# Fitting a nanobody to RsfS

A phenylalanine on a helix of RsfS, the bacterial ribosomal silencing factor, offers a binder both an aromatic ring to lean against and a backbone to hydrogen bond with. Around it lie more hydrophobic side chains and a scattering of charges.

The target sequence: MKFPTKDLLKKIVNLLEQHKAEDIVVLDLSELSYVTDFFVICTGRSETHLEALAEELEFGLKREGIMVWGVEGRKGGRWILLDYGDIVVHIFTPEGRLFFDLERIWNQARKVEPHSL

The starting nanobody: QVQLQESGGGLVQAGGSLRLSCTTSGLDLDKLILSWFRQAPGEEREFVGAINAALNRIDYADSVKGRFTISRDNAKNTFYLQMNSLKTEDTAVYYCAAFNLFLDEKTPRLLYWGQGTQVTVSS

Predicted complex (target, then binder):
Amino acid sequence: MKFPTKDLLKKIVNLLEQHKAEDIVVLDLSELSYVTDFFVICTGRSETHLEALAEELEFGLKREGIMVWGVEGRKGGRWILLDYGDIVVHIFTPEGRLFFDLERIWNQARKVEPHSL
Amino acid sequence: QVQLQESGGGLVQAGGSLRLSCTTSGLDLDKLILSWFRQAPGEEREFVGAINAALNRIDYADSVKGRFTISRDNAKNTFYLQMNSLKTEDTAVYYCAAFNLFLDEKTPRLLYWGQGTQVTVSS
Repeated sequence: MKFPTKDLLKKIVNLLEQHKAEDIVVLDLSELSYVTDFFVICTGRSETHLEALAEELEFGLKREGIMVWGVEGRKGGRWILLDYGDIVVHIFTPEGRLFFDLERIWNQARKVEPHSL
Repeated sequence: QVQLQESGGGLVQAGGSLRLSCTTSGLDLDKLILSWFRQAPGEEREFVGAINAALNRIDYADSVKGRFTISRDNAKNTFYLQMNSLKTEDTAVYYCAAFNLFLDEKTPRLLYWGQGTQVTVSS
């Protein structure tokens, strides 16, 4: 791991907060998943806000030498995924968040308080 | 290897019906969100509908509600898009996509796409 995962998690949460992402939730999957350690889940108000959040997150991390591994769902969706390896960021519209309901699917994951980072 | 393969596209007259299939391999249907998208020439890809198999929830785009139905057959590793009352504006390449809710070393990707199948609705 080039950056400590907790430092990257803190950067991601801060950028999302700075750009007005709502209801940020961090799920610790490290004991439940073999391929990623954390989901960061948040809500944007509209498809345009989702795009802006994804762009600001990608840009802000790129300035610090942190490159996204993949981005999915960017256009026409209720959801954008940014894969940073040990951390996967999910940006949903309110409707998309209810439909995916990742917090219910992963209800055994420990929730990490975003401000405790 | 994980694969998604669409089938069932073709030419149909307006008012007609088609059923599209998406056959999966390497994935457990009960651990997926399975989605249909479509793309008409010169347009962006458009959400059609999805099933969250883990929670048994189904959602549709407003433009297809009441006309299109998503279903699945776990024994065949297949999910379907039943398209009724077809309109010329439904003409597009239809794609299935799978969001993998339960990552493991055999299925490390979060999202998989099929190759697409053409649906053409003539007036």

Numbering runs sequentially along each chain and follows no antibody scheme. The phenylalanine is target Phe99, which the nanobody meets with CDR2. The binder has its own Phe99 in CDR3, a loop that reaches target Trp79, Ile105 and their neighbours.

All structures and outcomes here are computed predictions, untested by experiment. Each step makes a mutation in the baseline, the best design so far.

## Lys106 to Asp

Does changing binder Lys106 to Asp cost any binding?

No, predicted binding holds, and the baseline stays as it is. Neither side chain has a lasting contact with the target from this CDR3 position, which may be why reversing the charge matters so little.

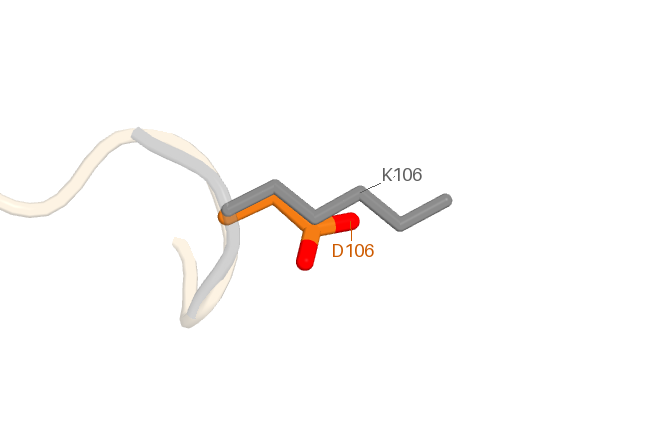
Lys106 to Asp, with the old side chain gray and the new one orange; target residues, blue in the close-ups, are too distant to appear here. In every panel, a dashed line is a polar contact in that particular model; the discussion ignores those that don't recur across predictions.

## Ile33 to Leu

Does the nanobody bind more tightly with its Ile33 changed to Leu?

Yes, it is predicted to, and Leu33 enters the baseline. At this CDR1 position isoleucine rests against target Phe100, while leucine also reaches target Phe99. Binder Leu103 gains contact with target Phe39 too, so a better hydrophobic fit is a possible explanation.

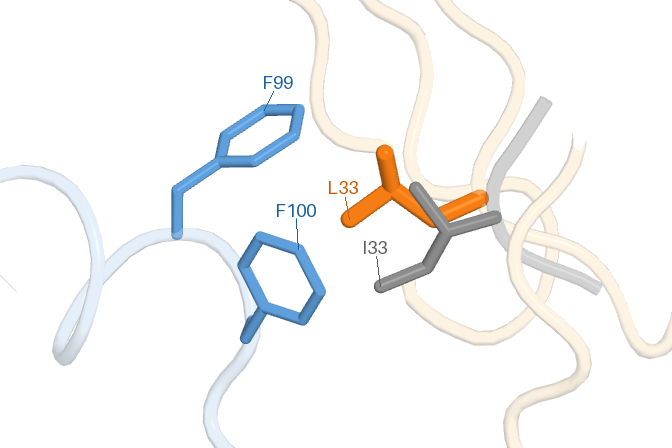
Ile33 to Leu beside target Phe99 and Phe100.

## Ala50 to Ser

What would you expect from changing binder Ala50 to Ser?

Expect much weaker binding, so alanine stays. Its methyl group, in CDR2, lies against target Phe99, whereas the serine variant cannot be placed reliably on the target. A hydroxyl may be costly to bury beside that ring.

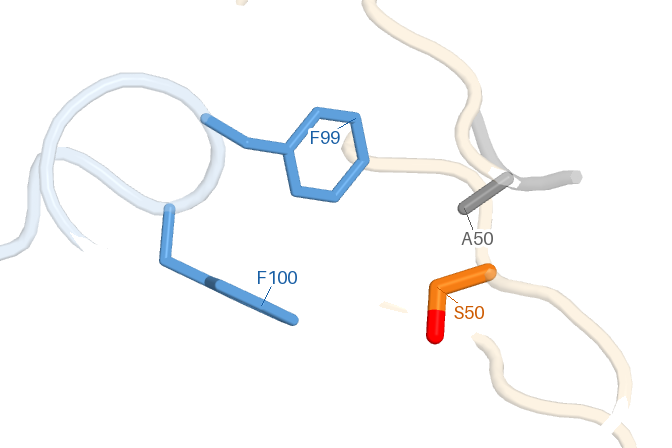
Ala50 to Ser with target Phe99 and Phe100.

## Leu33 to Val

How does changing binder Leu33 to Val alter the interaction?

Its predicted strength is about the same, and the baseline keeps leucine. The shorter valine touches target Phe100 but lets go of target Phe99. Meanwhile binder Leu110 picks up target Phe39, perhaps offsetting the loss.

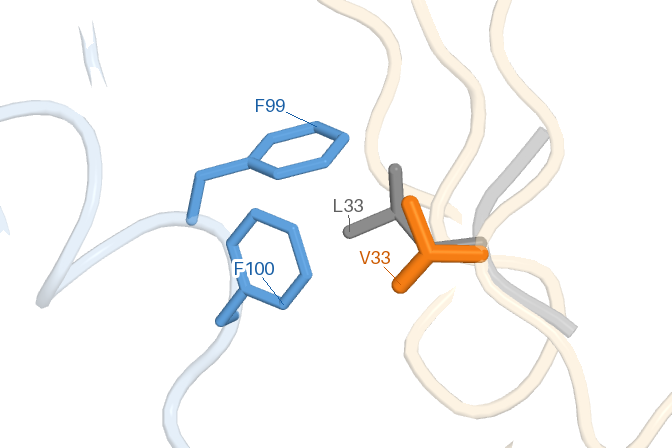
Leu33 to Val near target Phe99 and Phe100.

## Glu105 to Gly

Is any binding lost by changing binder Glu105 to Gly?

No, predicted binding improves, and Gly105 is carried forward. The CDR3 glutamate touches target Tyr34, while glycine has no steady partner. Elsewhere, binder Tyr60 gains a backbone hydrogen bond to target Arg78, and binder Pro108 and Leu110 meet target Val35 and Phe39, respectively. Binder Leu55 leaves target Arg104, and binder Leu103 leaves target Phe39. Glycine's flexibility may let the loop, and the nanobody with it, settle more favorably.

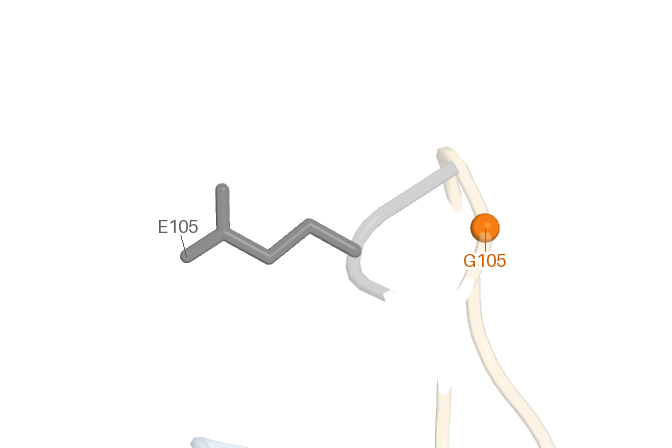
Glu105 to Gly, with the old binder overlaid on the new pose and no target residue near enough to draw.

## Ile58 to Met

With its Ile58 changed to Met, does the nanobody bind more tightly than the baseline?

No, modelled binding is far weaker, and the mutation is dropped. Both residues only graze target Phe99 from CDR2. Binder Phe99 gains target Leu81 and binder Leu110 loses target Phe39, but these shifts do not explain so large a fall.

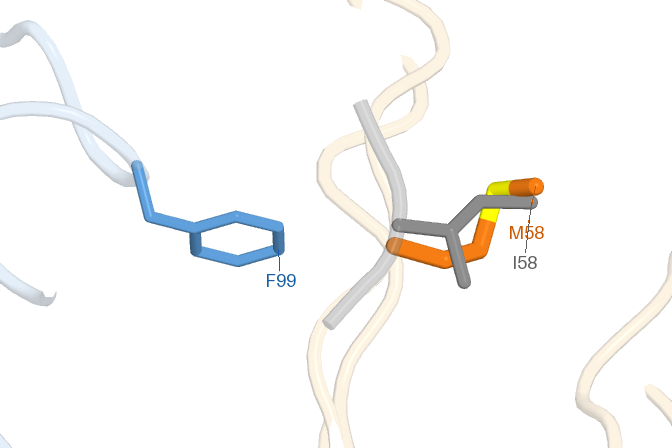
Ile58 to Met alongside target Phe99.

## Ala54 to Tyr

What is likely to follow from changing binder Ala54 to Tyr?

Expect stronger binding, probably, and Tyr54 joins the baseline. Alanine hardly reaches target Ile105 from CDR2, whereas tyrosine lies against it, taking over that contact from binder Leu55. The broad ring plausibly covers this hydrophobic side chain better. Binder Leu103 also regains target Phe39.

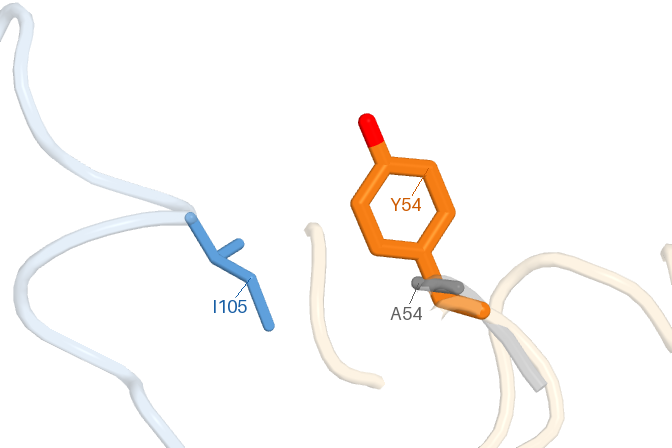
Ala54 to Tyr beside target Ile105.

## Asn52 to Lys

What does changing binder Asn52 to Lys do to the interaction?

It is greatly diminished in the prediction, so asparagine remains. This CDR2 residue sits against target Phe99 and hydrogen bonds to the backbone of target Phe99 and Phe100. With lysine, no trustworthy arrangement of the complex emerges. A long, charged side chain probably cannot reproduce the short amide's bonding geometry.

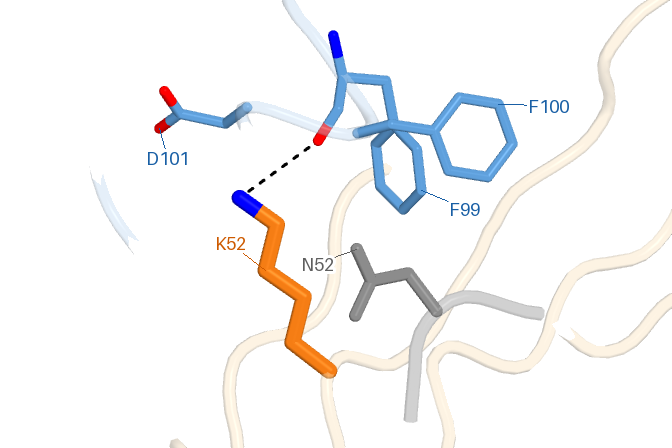
Asn52 to Lys with target Phe99, Phe100 and Asp101.

## Leu33 to Val alongside Tyr54 and Gly105

Does changing binder Leu33 to Val cost anything now that the baseline carries Tyr54 and Gly105?

No, it gains predicted binding, and Val33 is adopted. Valine again keeps target Phe100 and gives up target Phe99, and binder Asn52 loses its hydrogen bond to the backbone of target Phe100. These losses do not explain the gain. Since the same mutation is neutral in the earlier baseline, its value seems to depend on the rest of the binder.

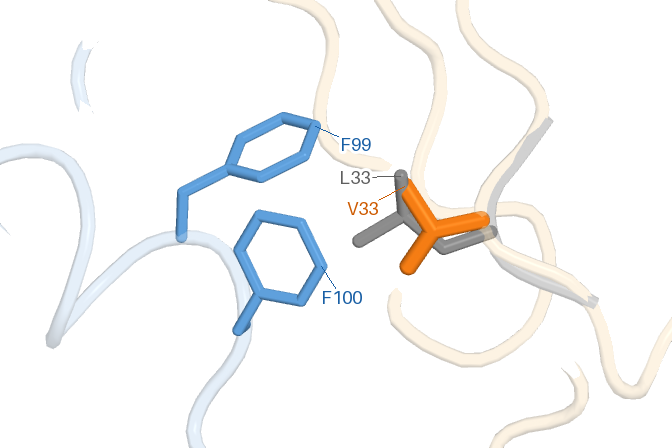
Leu33 to Val with target Phe99 and Phe100.

## Phe102 to Tyr

Is binding tighter after changing binder Phe102 to Tyr?

No, it is predicted to be much weaker, and phenylalanine is retained. Its ring, in CDR3, leans on target Ile105, while tyrosine finds no stable contact. Binder Pro108 also parts from target Val35. Hydrogen bonds form from binder Asn52 to target Phe100 and from the backbone of binder Leu103 to target Ser33, apparently without compensating. The added hydroxyl may keep the ring from seating.

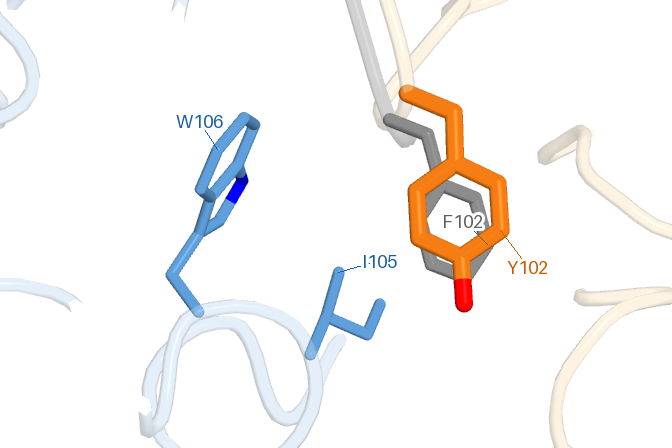
Phe102 to Tyr near target Ile105 and Trp106.

## Ile58 to Val

What should we expect from changing binder Ile58 to Val?

Expect roughly unchanged binding, with Ile58 staying in the baseline. Valine brushes target Phe99 as lightly as isoleucine does, and binder Val33 gains contact with that ring. Unlike methionine, valine and isoleucine both branch next to the backbone, which may help preserve the local shape of CDR2.

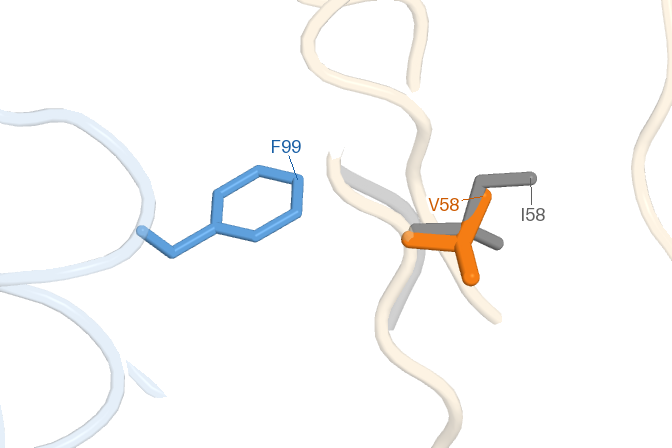
Ile58 to Val beside target Phe99.

## Leu101 to Met

How does the interaction respond to changing binder Leu101 to Met?

The modelled interaction weakens, so leucine stays. Both CDR3 residues touch target Ile105 and make a backbone hydrogen bond to target Trp106. The contacts leave the difference unexplained, though the more flexible methionine may cost more to hold in place.

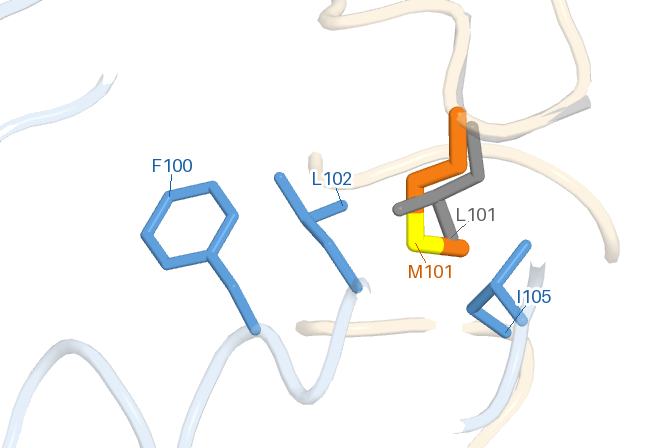
Leu101 to Met among target Phe100, Leu102 and Ile105.

## Asn52 to Met

Is there a price in binding for changing binder Asn52 to Met?

Yes, a large predicted one, and the baseline is unchanged. Methionine contacts target Phe99 and Phe100 but lacks asparagine's hydrogen bond to the backbone of target Phe99. Binder Ala50, Leu55 and Asp59 lose their packing against target Phe99, Asp101 and Arg78, respectively, although binder Leu101 gains target Trp79 and Leu102. Together with the lysine result, this suggests that the compact amide helps seat CDR2.

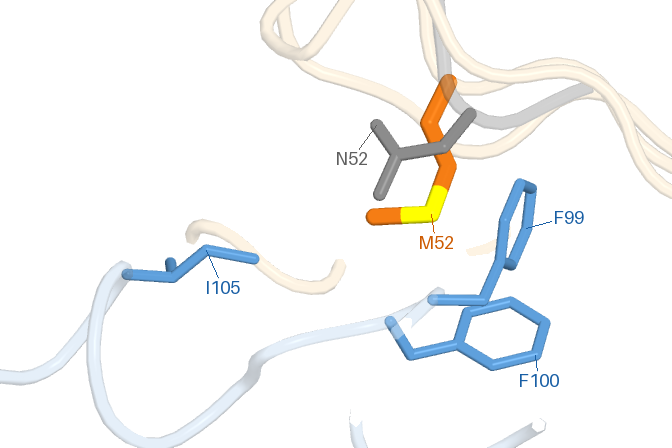
Asn52 to Met with target Phe99, Phe100 and Ile105.

## Ala53 to Gly

Does changing binder Ala53 to Gly tighten the hold on the target?

No, computed binding is essentially unchanged, and the baseline keeps alanine. Neither residue engages the target consistently from this CDR2 position, so the methyl group seems dispensable.

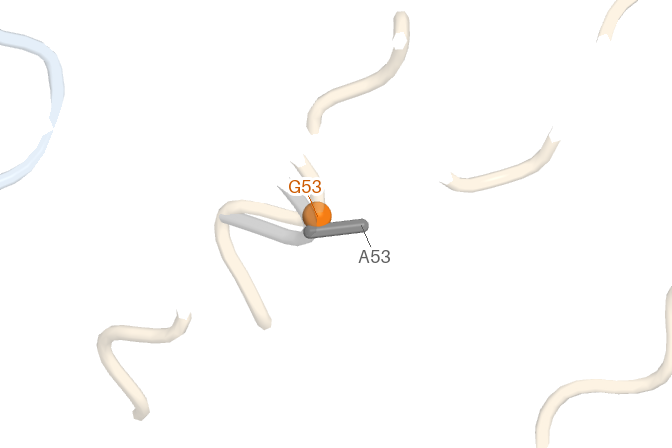
Ala53 to Gly, with no target residue close enough to show.

## Phe99 to Val

What would you expect from changing the binder's own Phe99 to Val?

Weaker binding is expected, and the mutation is set aside. The CDR3 ring spans target Trp79, Leu81, His90 and Phe100, of which valine reaches only Trp79 and Phe100. Binder Val33 gains target Phe99, while binder Leu103 loses target Ser33. Valine is probably too small to fill the space the ring leaves.

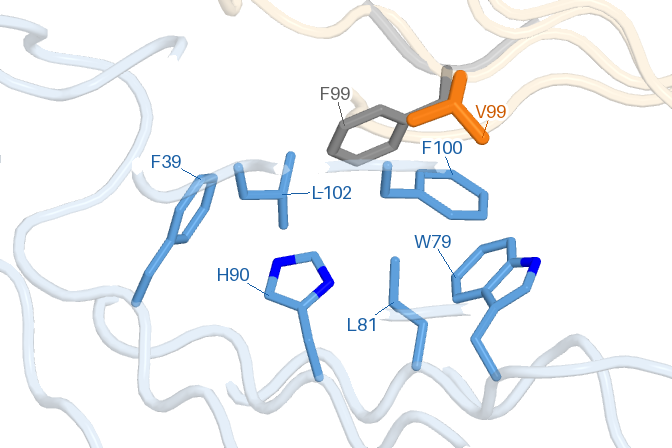
Binder Phe99 to Val amid target Phe39, Trp79, Leu81, His90, Phe100 and Leu102.

## Leu101 to Glu

How does changing binder Leu101 to Glu affect the interaction?

The predicted interaction is sharply diminished, and leucine remains. Glutamate touches target Ile105 and Trp106, but the backbone hydrogen bond to Trp106 disappears, as does the contact of binder Pro108 with target Val35. Binder Asn52 and Trp113 gain hydrogen bonds to target Phe100 and Glu72, respectively. The cost of placing a charge among hydrophobic residues likely outweighs those gains.

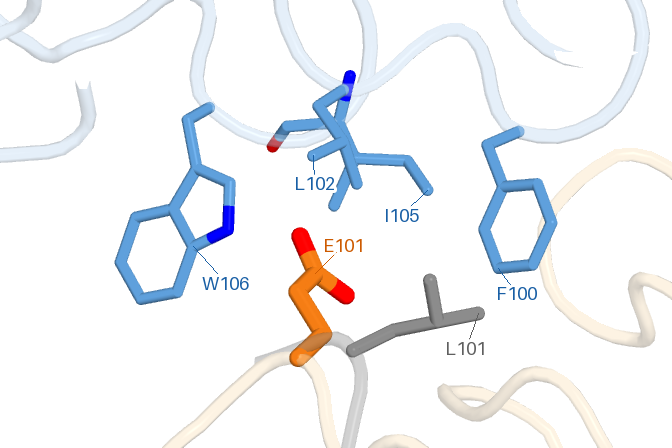
Leu101 to Glu with target Phe100, Leu102, Ile105 and Trp106.

## Phe102 to Ile

Does changing binder Phe102 to Ile cost us any binding?

Yes, predicted binding falls steeply, so phenylalanine stays. Where the ring rests on target Ile105, isoleucine only skims that residue and target Trp106, and binder Pro108 again loses target Val35. With tyrosine also faring badly, this position seems to need a side chain that is both flat and nonpolar.

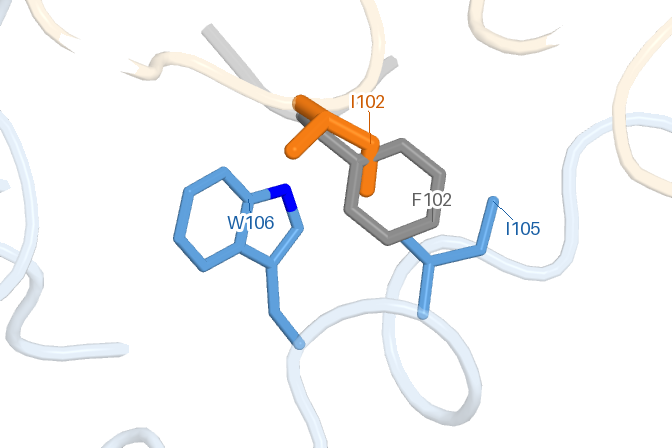
Phe102 to Ile near target Ile105 and Trp106.

## Ile33 to Val, Ala54 to Tyr and Glu105 to Gly together

The best design overall carries these mutations, with Val33 reached by way of leucine. It is predicted to bind far better than the start, and its interface is modelled with confidence.

Its sequence: QVQLQESGGGLVQAGGSLRLSCTTSGLDLDKLVLSWFRQAPGEEREFVGAINAYLNRIDYADSVKGRFTISRDNAKNTFYLQMNSLKTEDTAVYYCAAFNLFLDGKTPRLLYWGQGTQVTVSS

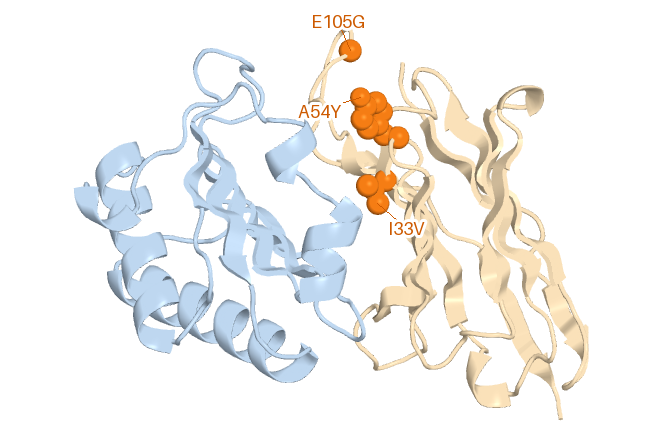
The whole final complex, with the target pale blue, the binder pale orange and the side chains that differ from the start as orange spheres.

What does RsfS want from a binder?

The predictions favor closely fitted hydrophobic cover for target Phe99, Phe100 and Ile105, supported by hydrogen bonds involving the backbone. In CDR2, that means a small, nonpolar Ala50, the amide of Asn52 and a ring such as Tyr54. In CDR3, it means Phe99 reaching toward target Trp79 and His90, with Leu101 and Phe102 against target Ile105. Salt bridges from binder Arg57 to target Asp101 and from binder Asp59 to target Arg78 appear in both the starting and final models, though no step tests them.

The predictions also favor glycine over glutamate at binder position 105, isoleucine or valine at 58, and an aliphatic residue at 33 whose best size depends on context. They argue against a hydroxyl at 50, long replacements at 52, methionine at 58, a small side chain at 99, methionine or especially glutamate at 101, and even conservative-looking swaps at 102.